The target is a cyclic-phosphate processing Receiver domain-containing protein from Flavobacteriaceae.

Target sequence: MKKLFLDDVRTIDMIYDKSMESEFDIVRTFDEFVAYINKNGLPNYISFDNDLGLGEDGKIAPDGLAAAKWLVYESGLDLKDLEFYVHSANPVAAEQIKGLLTNYIKHLKATE

Starting nanobody, numbered sequentially along the chain: EVQLVESGGGLVQAGGSLRLSCVASGITSNLDAMAWYRQPPGNERDWVATILGSRTKYADSVKGRFTVSRDNAKNTLYLQMNSLEPEDTATYYCWDIVNDIWGQGTLVTVSS

Computed backbone of the complex, before any changes:
């Protein structure tokens, strides 16, 4: 099972050891993230950036927090065994993504 | 700084109804990912209901009797409890999933 790396510009070796590059698939946008997971199912590990740049309309694109929210609110997937990391340097966004995923997964384990 | 305060608990006869409120104060954006739990006397905290964006989910024991809703203008989460049974006797807590913050609880006692 491939790990998933969500980042609009960076490569795996900028965040992880270069030897890990073959372990990841890369998606560059919110829409690619959703399409990847709808096609392939939930990866065992997801690495999130937050800032995903501008969309085709020149406005700020949906970000990594939007991807995490889609995963929790809309995907319908069982996240109990998901591992994740937030590789964003944005401390506010990183705390929000971490809080949502960590606490929701803890809740799932306590209720299911 | 961020606080959740539950209210609306009390003594009610079996078959009756109560509406619980959970008011958020401090630095909170919205009630986007929230849950209700309850702790029966002498027992562990049990999940009751969850609201994630527009999606709601209920424990089997309360389905059809309890409804979660929110009023973002008032920063308030509601739990409407109908057809109450003595087994519903518990202290009810609201939980902010993203921030991992719990209210102090409101006691509901259902007499037969």
């Amino acid at each position: 099972m491939k790990k998933l790396f969500l980042d609009d510009v960076r490569t795996i070796d900028m965040i992880y050891d270069k030897s890990m590059e073959s372990e990841f698939d890369i998606v560059r946008t919110f829409d690619e993230f959703v399409a990847y997971i709808n096609k392939n199912g939930l990866p065992n590990y997801i690495s999130f950036d937050n800032d995903l740049g501008l969309g085709e309309d020149g406005k700020i694109a949906p970000d990594g927090l939007a991807a995490a929210k889609w995963l929790v609110y809309e995907s319908g997937l069982d996240l109990k065994d998901l591992e994740f990391y937030v590789h964003s340097a944005n401390p506010v966004a990183a705390e929000q993504i971490k809080g949502l995923l960590t606490n929701y997964i803890k809740h799932l384990k306590a209720t299911e | 700084e961020v606080q959740l305060v539950e209210s609306g608990g009390g003594l009610v006869q079996a078959g009756g109804s109560l509406r619980l409120s959970c008011v958020a104060s401090g630095i909170t954006s919205n009630l986007d990912a929230m849950a209700w739990y309850r702790q029966p006397p002498g027992n562990e905290r049990d999940w009751v209901a969850t609201i994630l964006g527009s999606r709601t989910k209920y424990a089997d024991s309360v389905k059809g009797r309890f409804t979660v809703s929110r009023d973002n203008a008032k920063n308030t989460l509601y739990l409407q409890m109908n057809s109450l049974e003595p087994e519903d006797t518990a202290t009810y807590y609201c939980w902010d999933i993203v921030n991992d913050i719990w209210g102090q609880g409101t006691l509901v006692t259902v007499s037969s």

Every structure and outcome here is a computed prediction about the interface, and none comes from a laboratory measurement.

We begin with variant I97K, which gives a large loss in predicted affinity. In the starting design, Ile97 of the binder's CDR3 loop packs against the target's Asn103 and Tyr104, and its backbone hydrogen-bonds to Asn103. With lysine there, no reliable pose emerges, so we have no new contacts to read. Plausibly, a flexible, charged side chain is a poor replacement for a compact hydrocarbon beside an aromatic ring. The starting design remains the current lead.

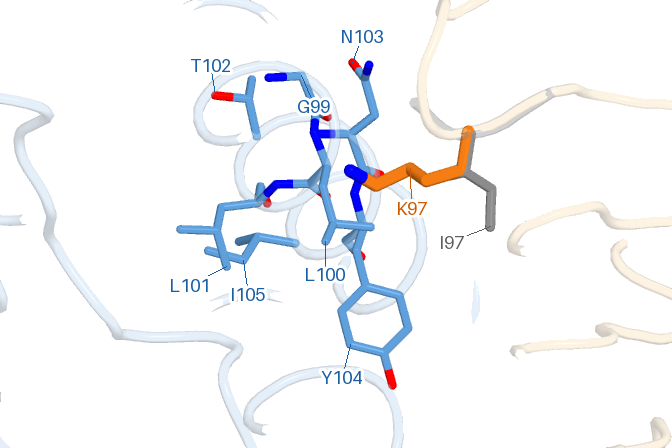
I97K laid onto the earlier pose near target Asn103 and Tyr104, with the old side chain gray, the new one orange and target residues blue. These views use one predicted model apiece and draw its polar contacts as dashes; the discussion ignores those that don't recur across predictions.

With I97F in place, predicted binding falls sharply. Phe97 keeps the backbone hydrogen bond and the contact with target Tyr104, but its packing moves from Asn103 to His107. Meanwhile, the binder's framework residue Tyr37 stops packing against His107. The larger ring may be displacing a neighbor, which suggests that being hydrophobic is not enough here.

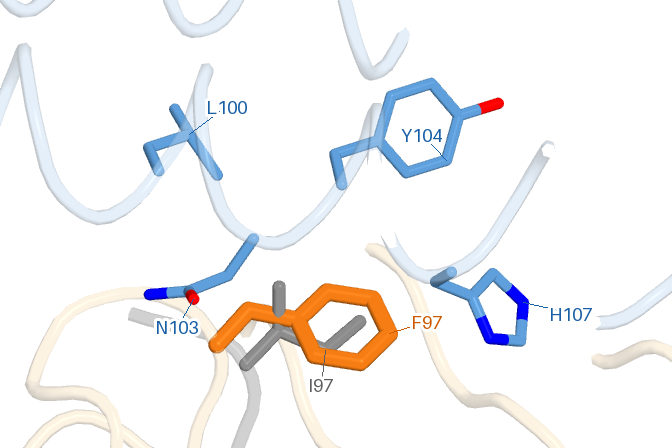
I97F beside target Leu100, Asn103, Tyr104 and His107.

What D32Y+I97V does is greatly reduce predicted binding. Asp32, in the binder's CDR1, forms a salt bridge with target Lys69 and rests against Tyr73. Tyrosine removes that negative charge, while valine trims a carbon from the side chain at 97. The complex cannot be modelled with confidence, and we cannot divide the blame between the two substitutions.

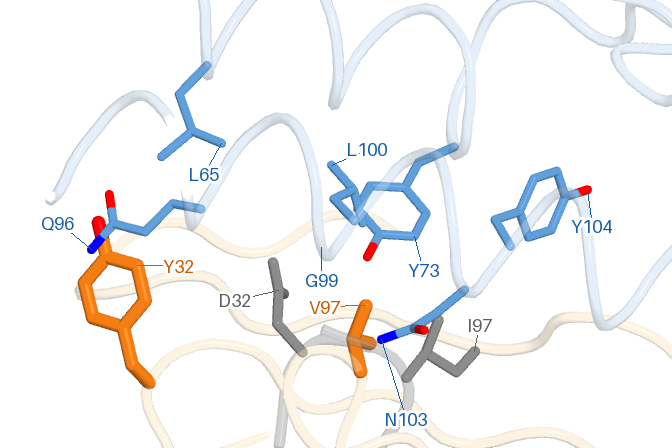
D32Y+I97V, with target residues including Tyr73, Leu100, Asn103 and Tyr104.

D32T leaves the nanobody a much weaker binder in the prediction, again without a dependable pose. This time position 32 changes alone. Threonine is small and polar, but it cannot pair charges with target Lys69, so the salt bridge probably matters.

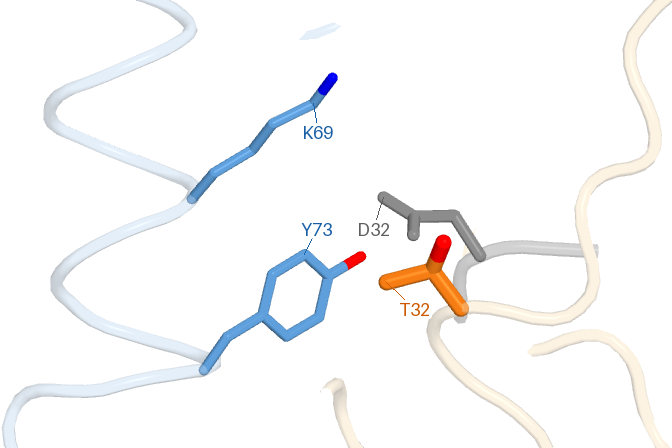
D32T beside target Lys69 and Tyr73.

Put simply, I97L is predicted to make this binder stick far less tightly. Leucine has the same atoms as isoleucine and merely branches one carbon farther out, yet no convincing pose is found. Taken with lysine and phenylalanine, this suggests that the surface at target Asn103 and Tyr104 favors isoleucine's particular shape. We are still working from the starting design.

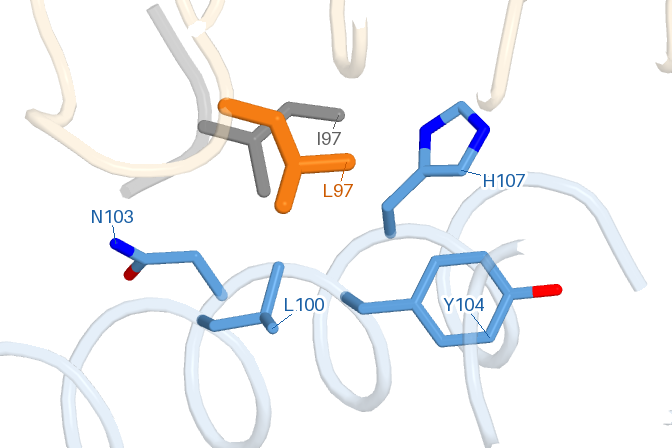
I97L among target Leu100, Asn103, Tyr104 and His107.

Variant R55S brings a gain in predicted affinity. Arg55, in the binder's CDR2, hydrogen-bonds to the backbone of target Tyr73, whereas serine only grazes that residue. The contacts therefore do not explain the gain. One possibility is that holding a long, charged side chain in place costs more than its hydrogen bond returns. R55S joins the current lead.

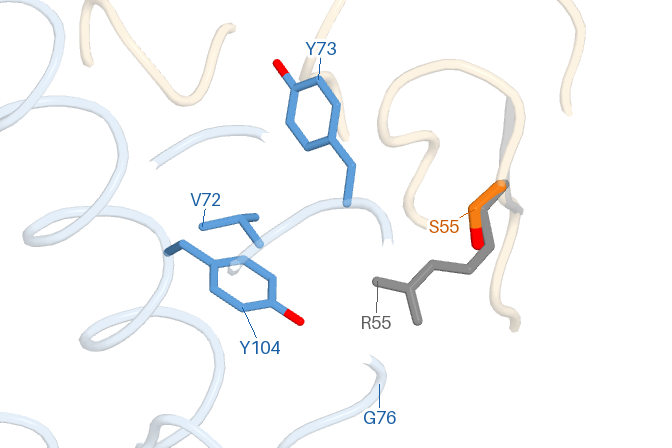
R55S near target Val72, Tyr73, Gly76 and Tyr104.

With N99Y in place, predicted binding rises. Asn99, in the binder's CDR3, has no lasting contact with the target. Tyrosine reaches farther, packing against target Glu95 and hydrogen-bonding to Gln96, and the neighboring binder residue Val98 now packs against Gln96 too. The likely benefit is a wider interface built from a previously idle position. The current lead now carries R55S+N99Y.

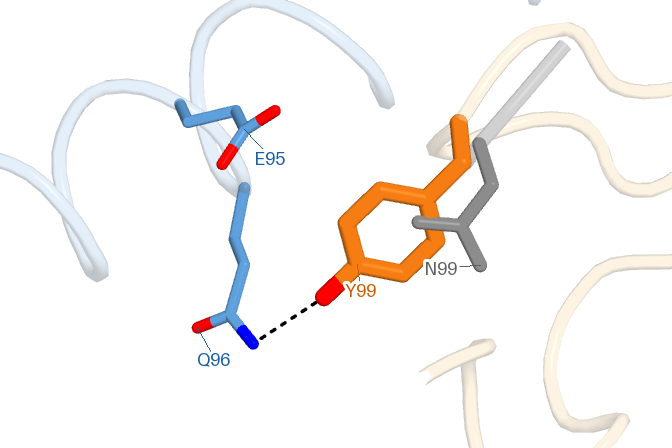
N99Y beside target Glu95 and Gln96.

The effect of L52K is to cut predicted binding severely. Leu52, in the binder's CDR2, sits against a hydrophobic cluster formed by the target's Val72, Tyr73 and Tyr104. The lysine variant yields no trustworthy pose. Presumably, putting a charge against that cluster means giving up water with little in return.

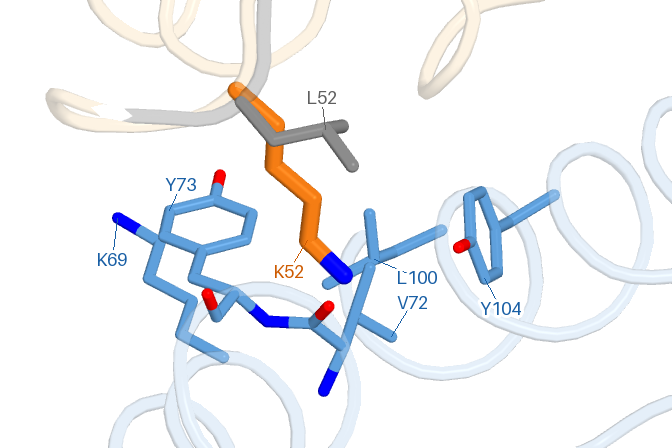
L52K laid onto the earlier pose, near target Lys69, Val72, Tyr73 and Tyr104.

D100F leaves us with a far weaker predicted binder, whose placement on the target is uncertain. Asp100, in the binder's CDR3, packs against target Asn103. In the starting design it also forms a salt bridge with Lys106, although that bridge is not seen in the current lead. A bulky, nonpolar ring may simply be ill suited to these polar surroundings.

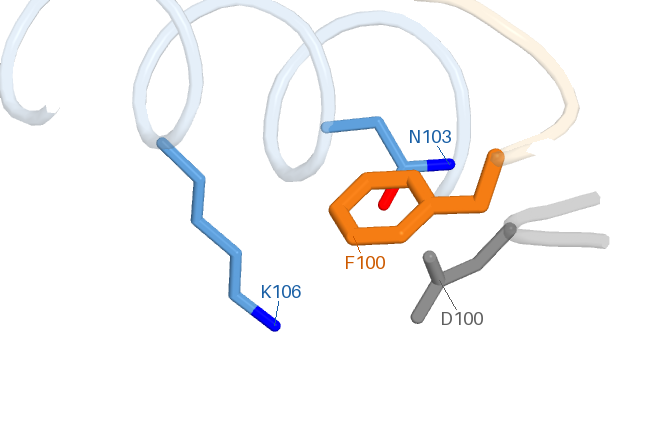
D100F beside target Asn103 and Lys106.

In plain terms, L52I+Y99W is expected to make the binder hold on much less tightly. Isoleucine reshapes the side chain facing target Val72, Tyr73 and Tyr104, while tryptophan replaces the tyrosine that meets Glu95 and Gln96. Both swaps look conservative, but no reliable pose results. Either one, or the combination, could be responsible.

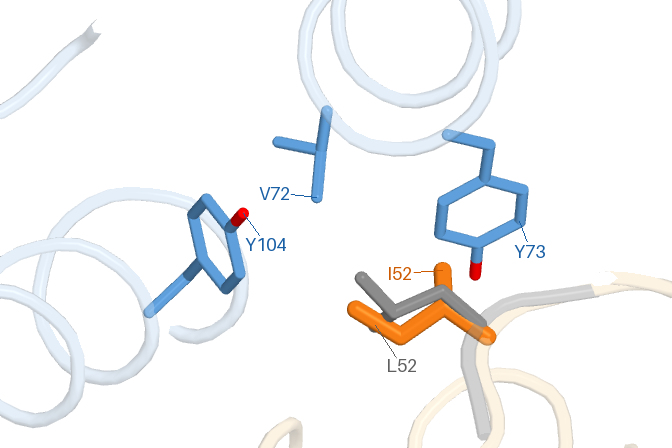
L52I laid onto the earlier pose, beside target Val72, Tyr73 and Tyr104.

Variant V98K shows a large drop in computed affinity. The binder's Val98 packs against target Gln96 and Leu100. Lysine keeps the Gln96 contact, loses Leu100 and brings its positive charge close to target Lys69. Lost hydrophobic packing and repulsion between like charges probably both contribute.

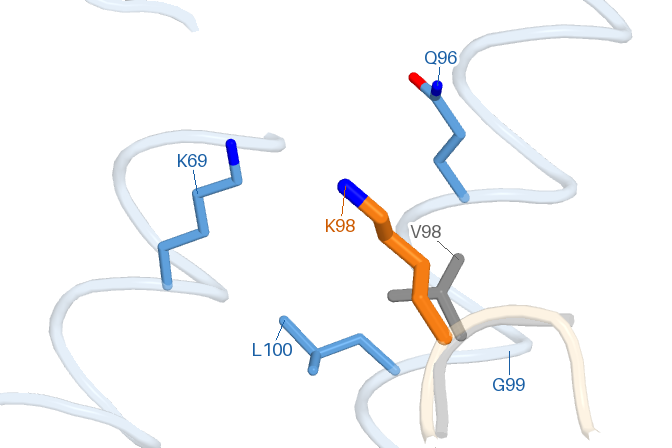
V98K among target Lys69, Gln96, Gly99 and Leu100.

With Y99F in place, predicted binding stays about level. Removing the hydroxyl costs the binder its hydrogen bond to target Gln96, the packing on Glu95 also goes, and the ring only brushes Gln96. This qualifies our reading of N99Y: those particular contacts seem dispensable. An aromatic residue may help in some other way, perhaps by shaping the loop. The current lead keeps Tyr99.

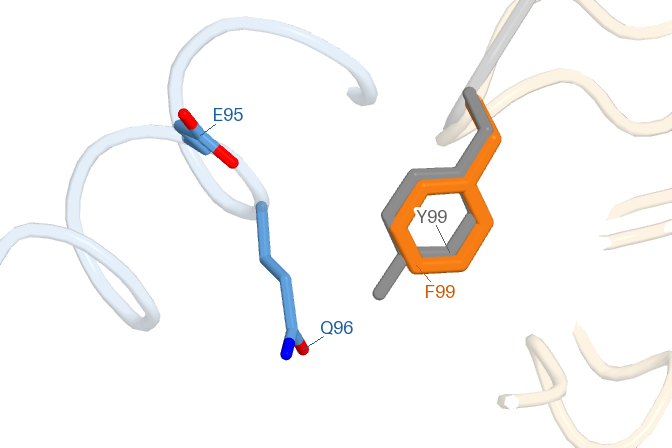
Y99F beside target Glu95 and Gln96.

What D32S+D100G does is lower predicted binding substantially. In the current lead, the binder's Asp32 hydrogen-bonds to target Tyr73, as well as packing against it and pairing with Lys69. Serine preserves both Tyr73 contacts but loses the salt bridge, and glycine at 100 hardly reaches target Asn103. The result fits a need for charge at 32, though the glycine could also account for it.

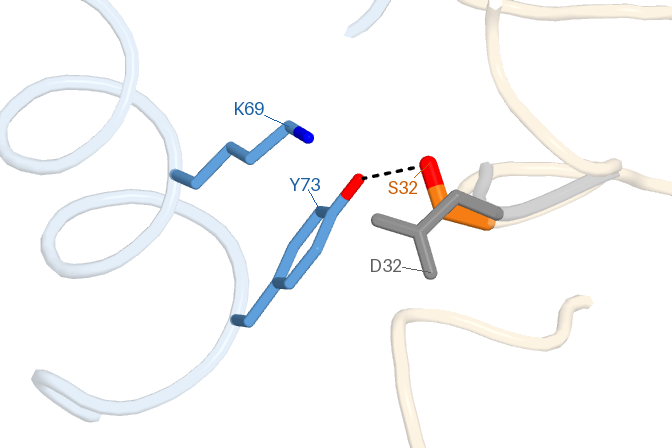
D32S beside target Lys69 and Tyr73.

D32V+W95T leaves the binder much weaker by prediction. Val32 still packs against target Tyr73, but makes neither the salt bridge nor the hydrogen bond. In the binder's CDR3, Trp95 lies against target Asn103 and His107, and the much smaller threonine keeps neither contact.

The rest of the interface shifts too. The binder's Thr50 and Ile97 gain packing on His107, and its Tyr37 reaches target Ala110. However, binder Ala33 loses Tyr73, Trp47 loses His107, and Ile97 loses its backbone hydrogen bond to Asn103. The new contacts evidently do not compensate, and we cannot isolate either substitution's share.

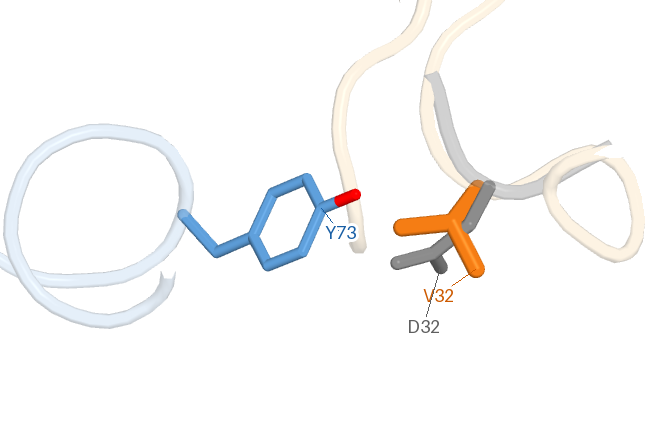
D32V near target Tyr73, with the old binder laid onto the new pose.

Simply put, D100W is predicted to loosen the binder's grip a great deal. Tryptophan replaces the small acid that rests against target Asn103, and no credible pose is obtained. Two aromatic residues have now each done badly here on their own, which points to excess bulk, loss of charge, or both.

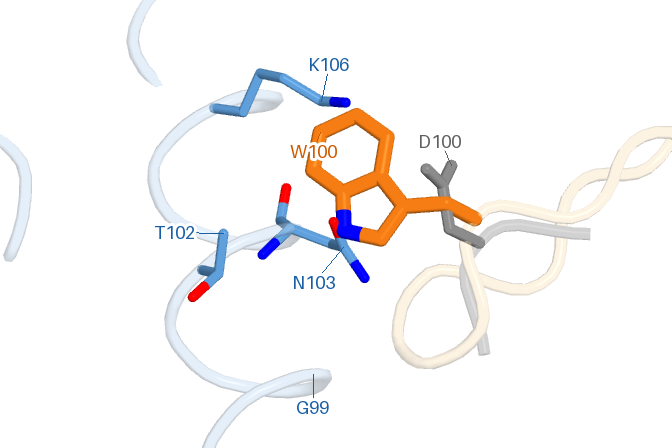
D100W laid onto the earlier pose, near target Gly99, Thr102, Asn103 and Lys106.

Variant D32N+D100G gives a steep loss in predicted affinity, with no well-defined pose. Asparagine is nearly the shape of aspartate but lacks the charge to pair with target Lys69. That would be a clean test of the salt bridge, except that glycine also removes the side chain facing target Asn103. Still, every variant so far that gives up Asp32 fares much worse.

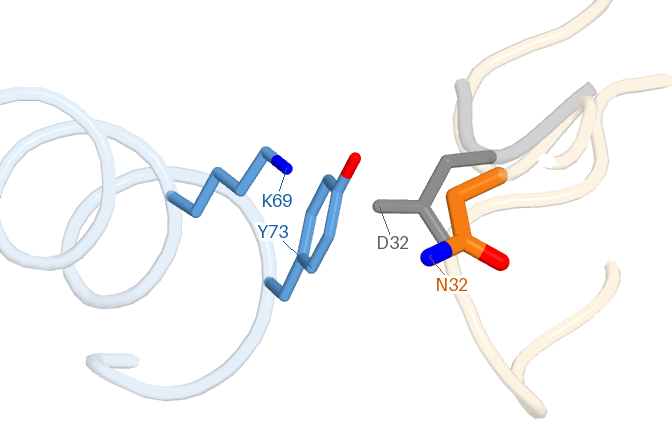
D32N beside target Lys69 and Tyr73.

With L52I+D100F in place, modelled binding drops a long way, and the pose is again unresolved. The substitutions alter the binder's packing against target Val72, Tyr73 and Tyr104 at one site, and against Asn103 at the other. Since D100F alone already causes a large predicted loss, we learn little about isoleucine at 52.

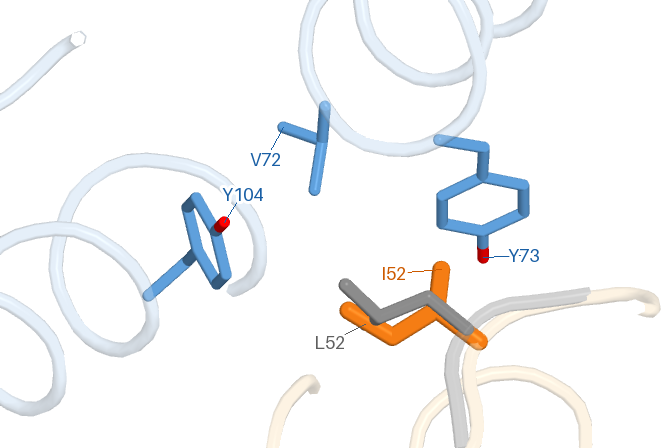
L52I laid onto the earlier pose, facing target Val72, Tyr73 and Tyr104.

What N30D+S55N does is boost predicted binding. Position 30, in the binder's CDR1, makes no sustained target contact as either asparagine or aspartate. Ser55 has none in the current lead either, but Asn55 hydrogen-bonds to the backbone of target Tyr73. It thus recovers the interaction arginine made, using a shorter, neutral side chain. That is an appealing explanation, although the added charge at 30 may also contribute. Both substitutions are carried forward.

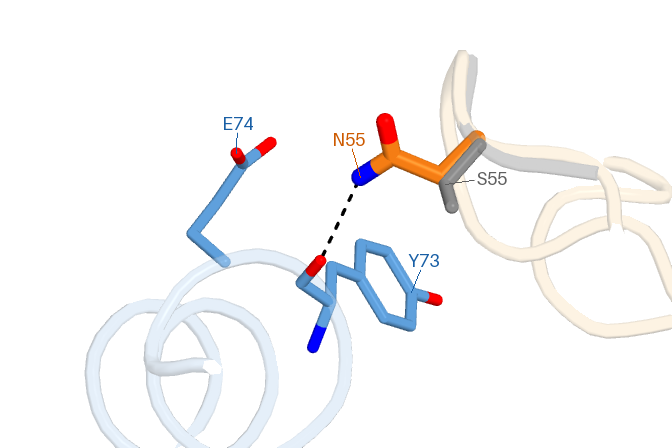
S55N beside target Tyr73 and Glu74.

The best design overall is therefore N30D+R55N+N99Y, written relative to the start. It is predicted to bind far better than the starting nanobody, and its interface is modelled with confidence.

Final sequence: EVQLVESGGGLVQAGGSLRLSCVASGITSDLDAMAWYRQPPGNERDWVATILGSNTKYADSVKGRFTVSRDNAKNTLYLQMNSLEPEDTATYYCWDIVYDIWGQGTLVTVSS

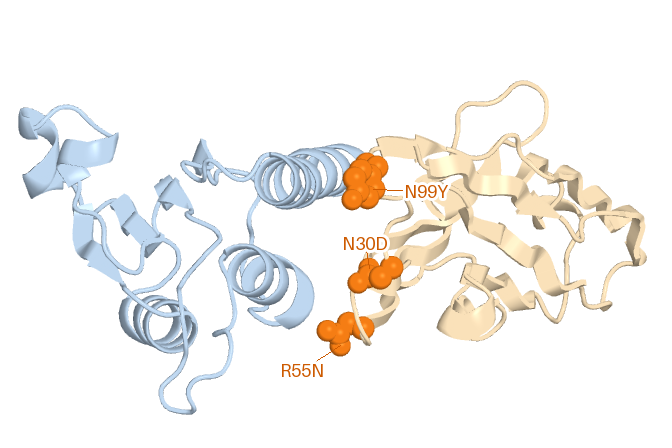
The whole final complex, with the target pale blue, the binder pale orange and side chains that differ from the start as orange spheres.

So what does this target want from a binder? The predictions favor a close fit against its helices, with hydrophobic side chains of the right shape. Ile97 meets target Asn103 and Tyr104, Leu52 covers Val72, Tyr73 and Tyr104, and Val98 packs on Gln96 and Leu100. The binder's backbone at 97 and 98 hydrogen-bonds to Asn103. Its aromatic residues Tyr37, Trp47 and Trp95 gather around target His107, although none of the three is tested alone.

Among polar positions, the predictions favor aspartate at binder position 32, paired with target Lys69 and hydrogen-bonded to Tyr73, and retaining Asp100 beside target Asn103. The room for improvement appears at positions 55 and 99. A short, neutral, polar side chain suits 55, near the backbone of target Tyr73, and either tyrosine or phenylalanine suits 99, near target Gln96.

The predictions argue against lysine at binder positions 52, 97 or 98, against large aromatic residues at 100, and against removing the charge at 32. At 97, they disfavor even a replacement as similar as leucine.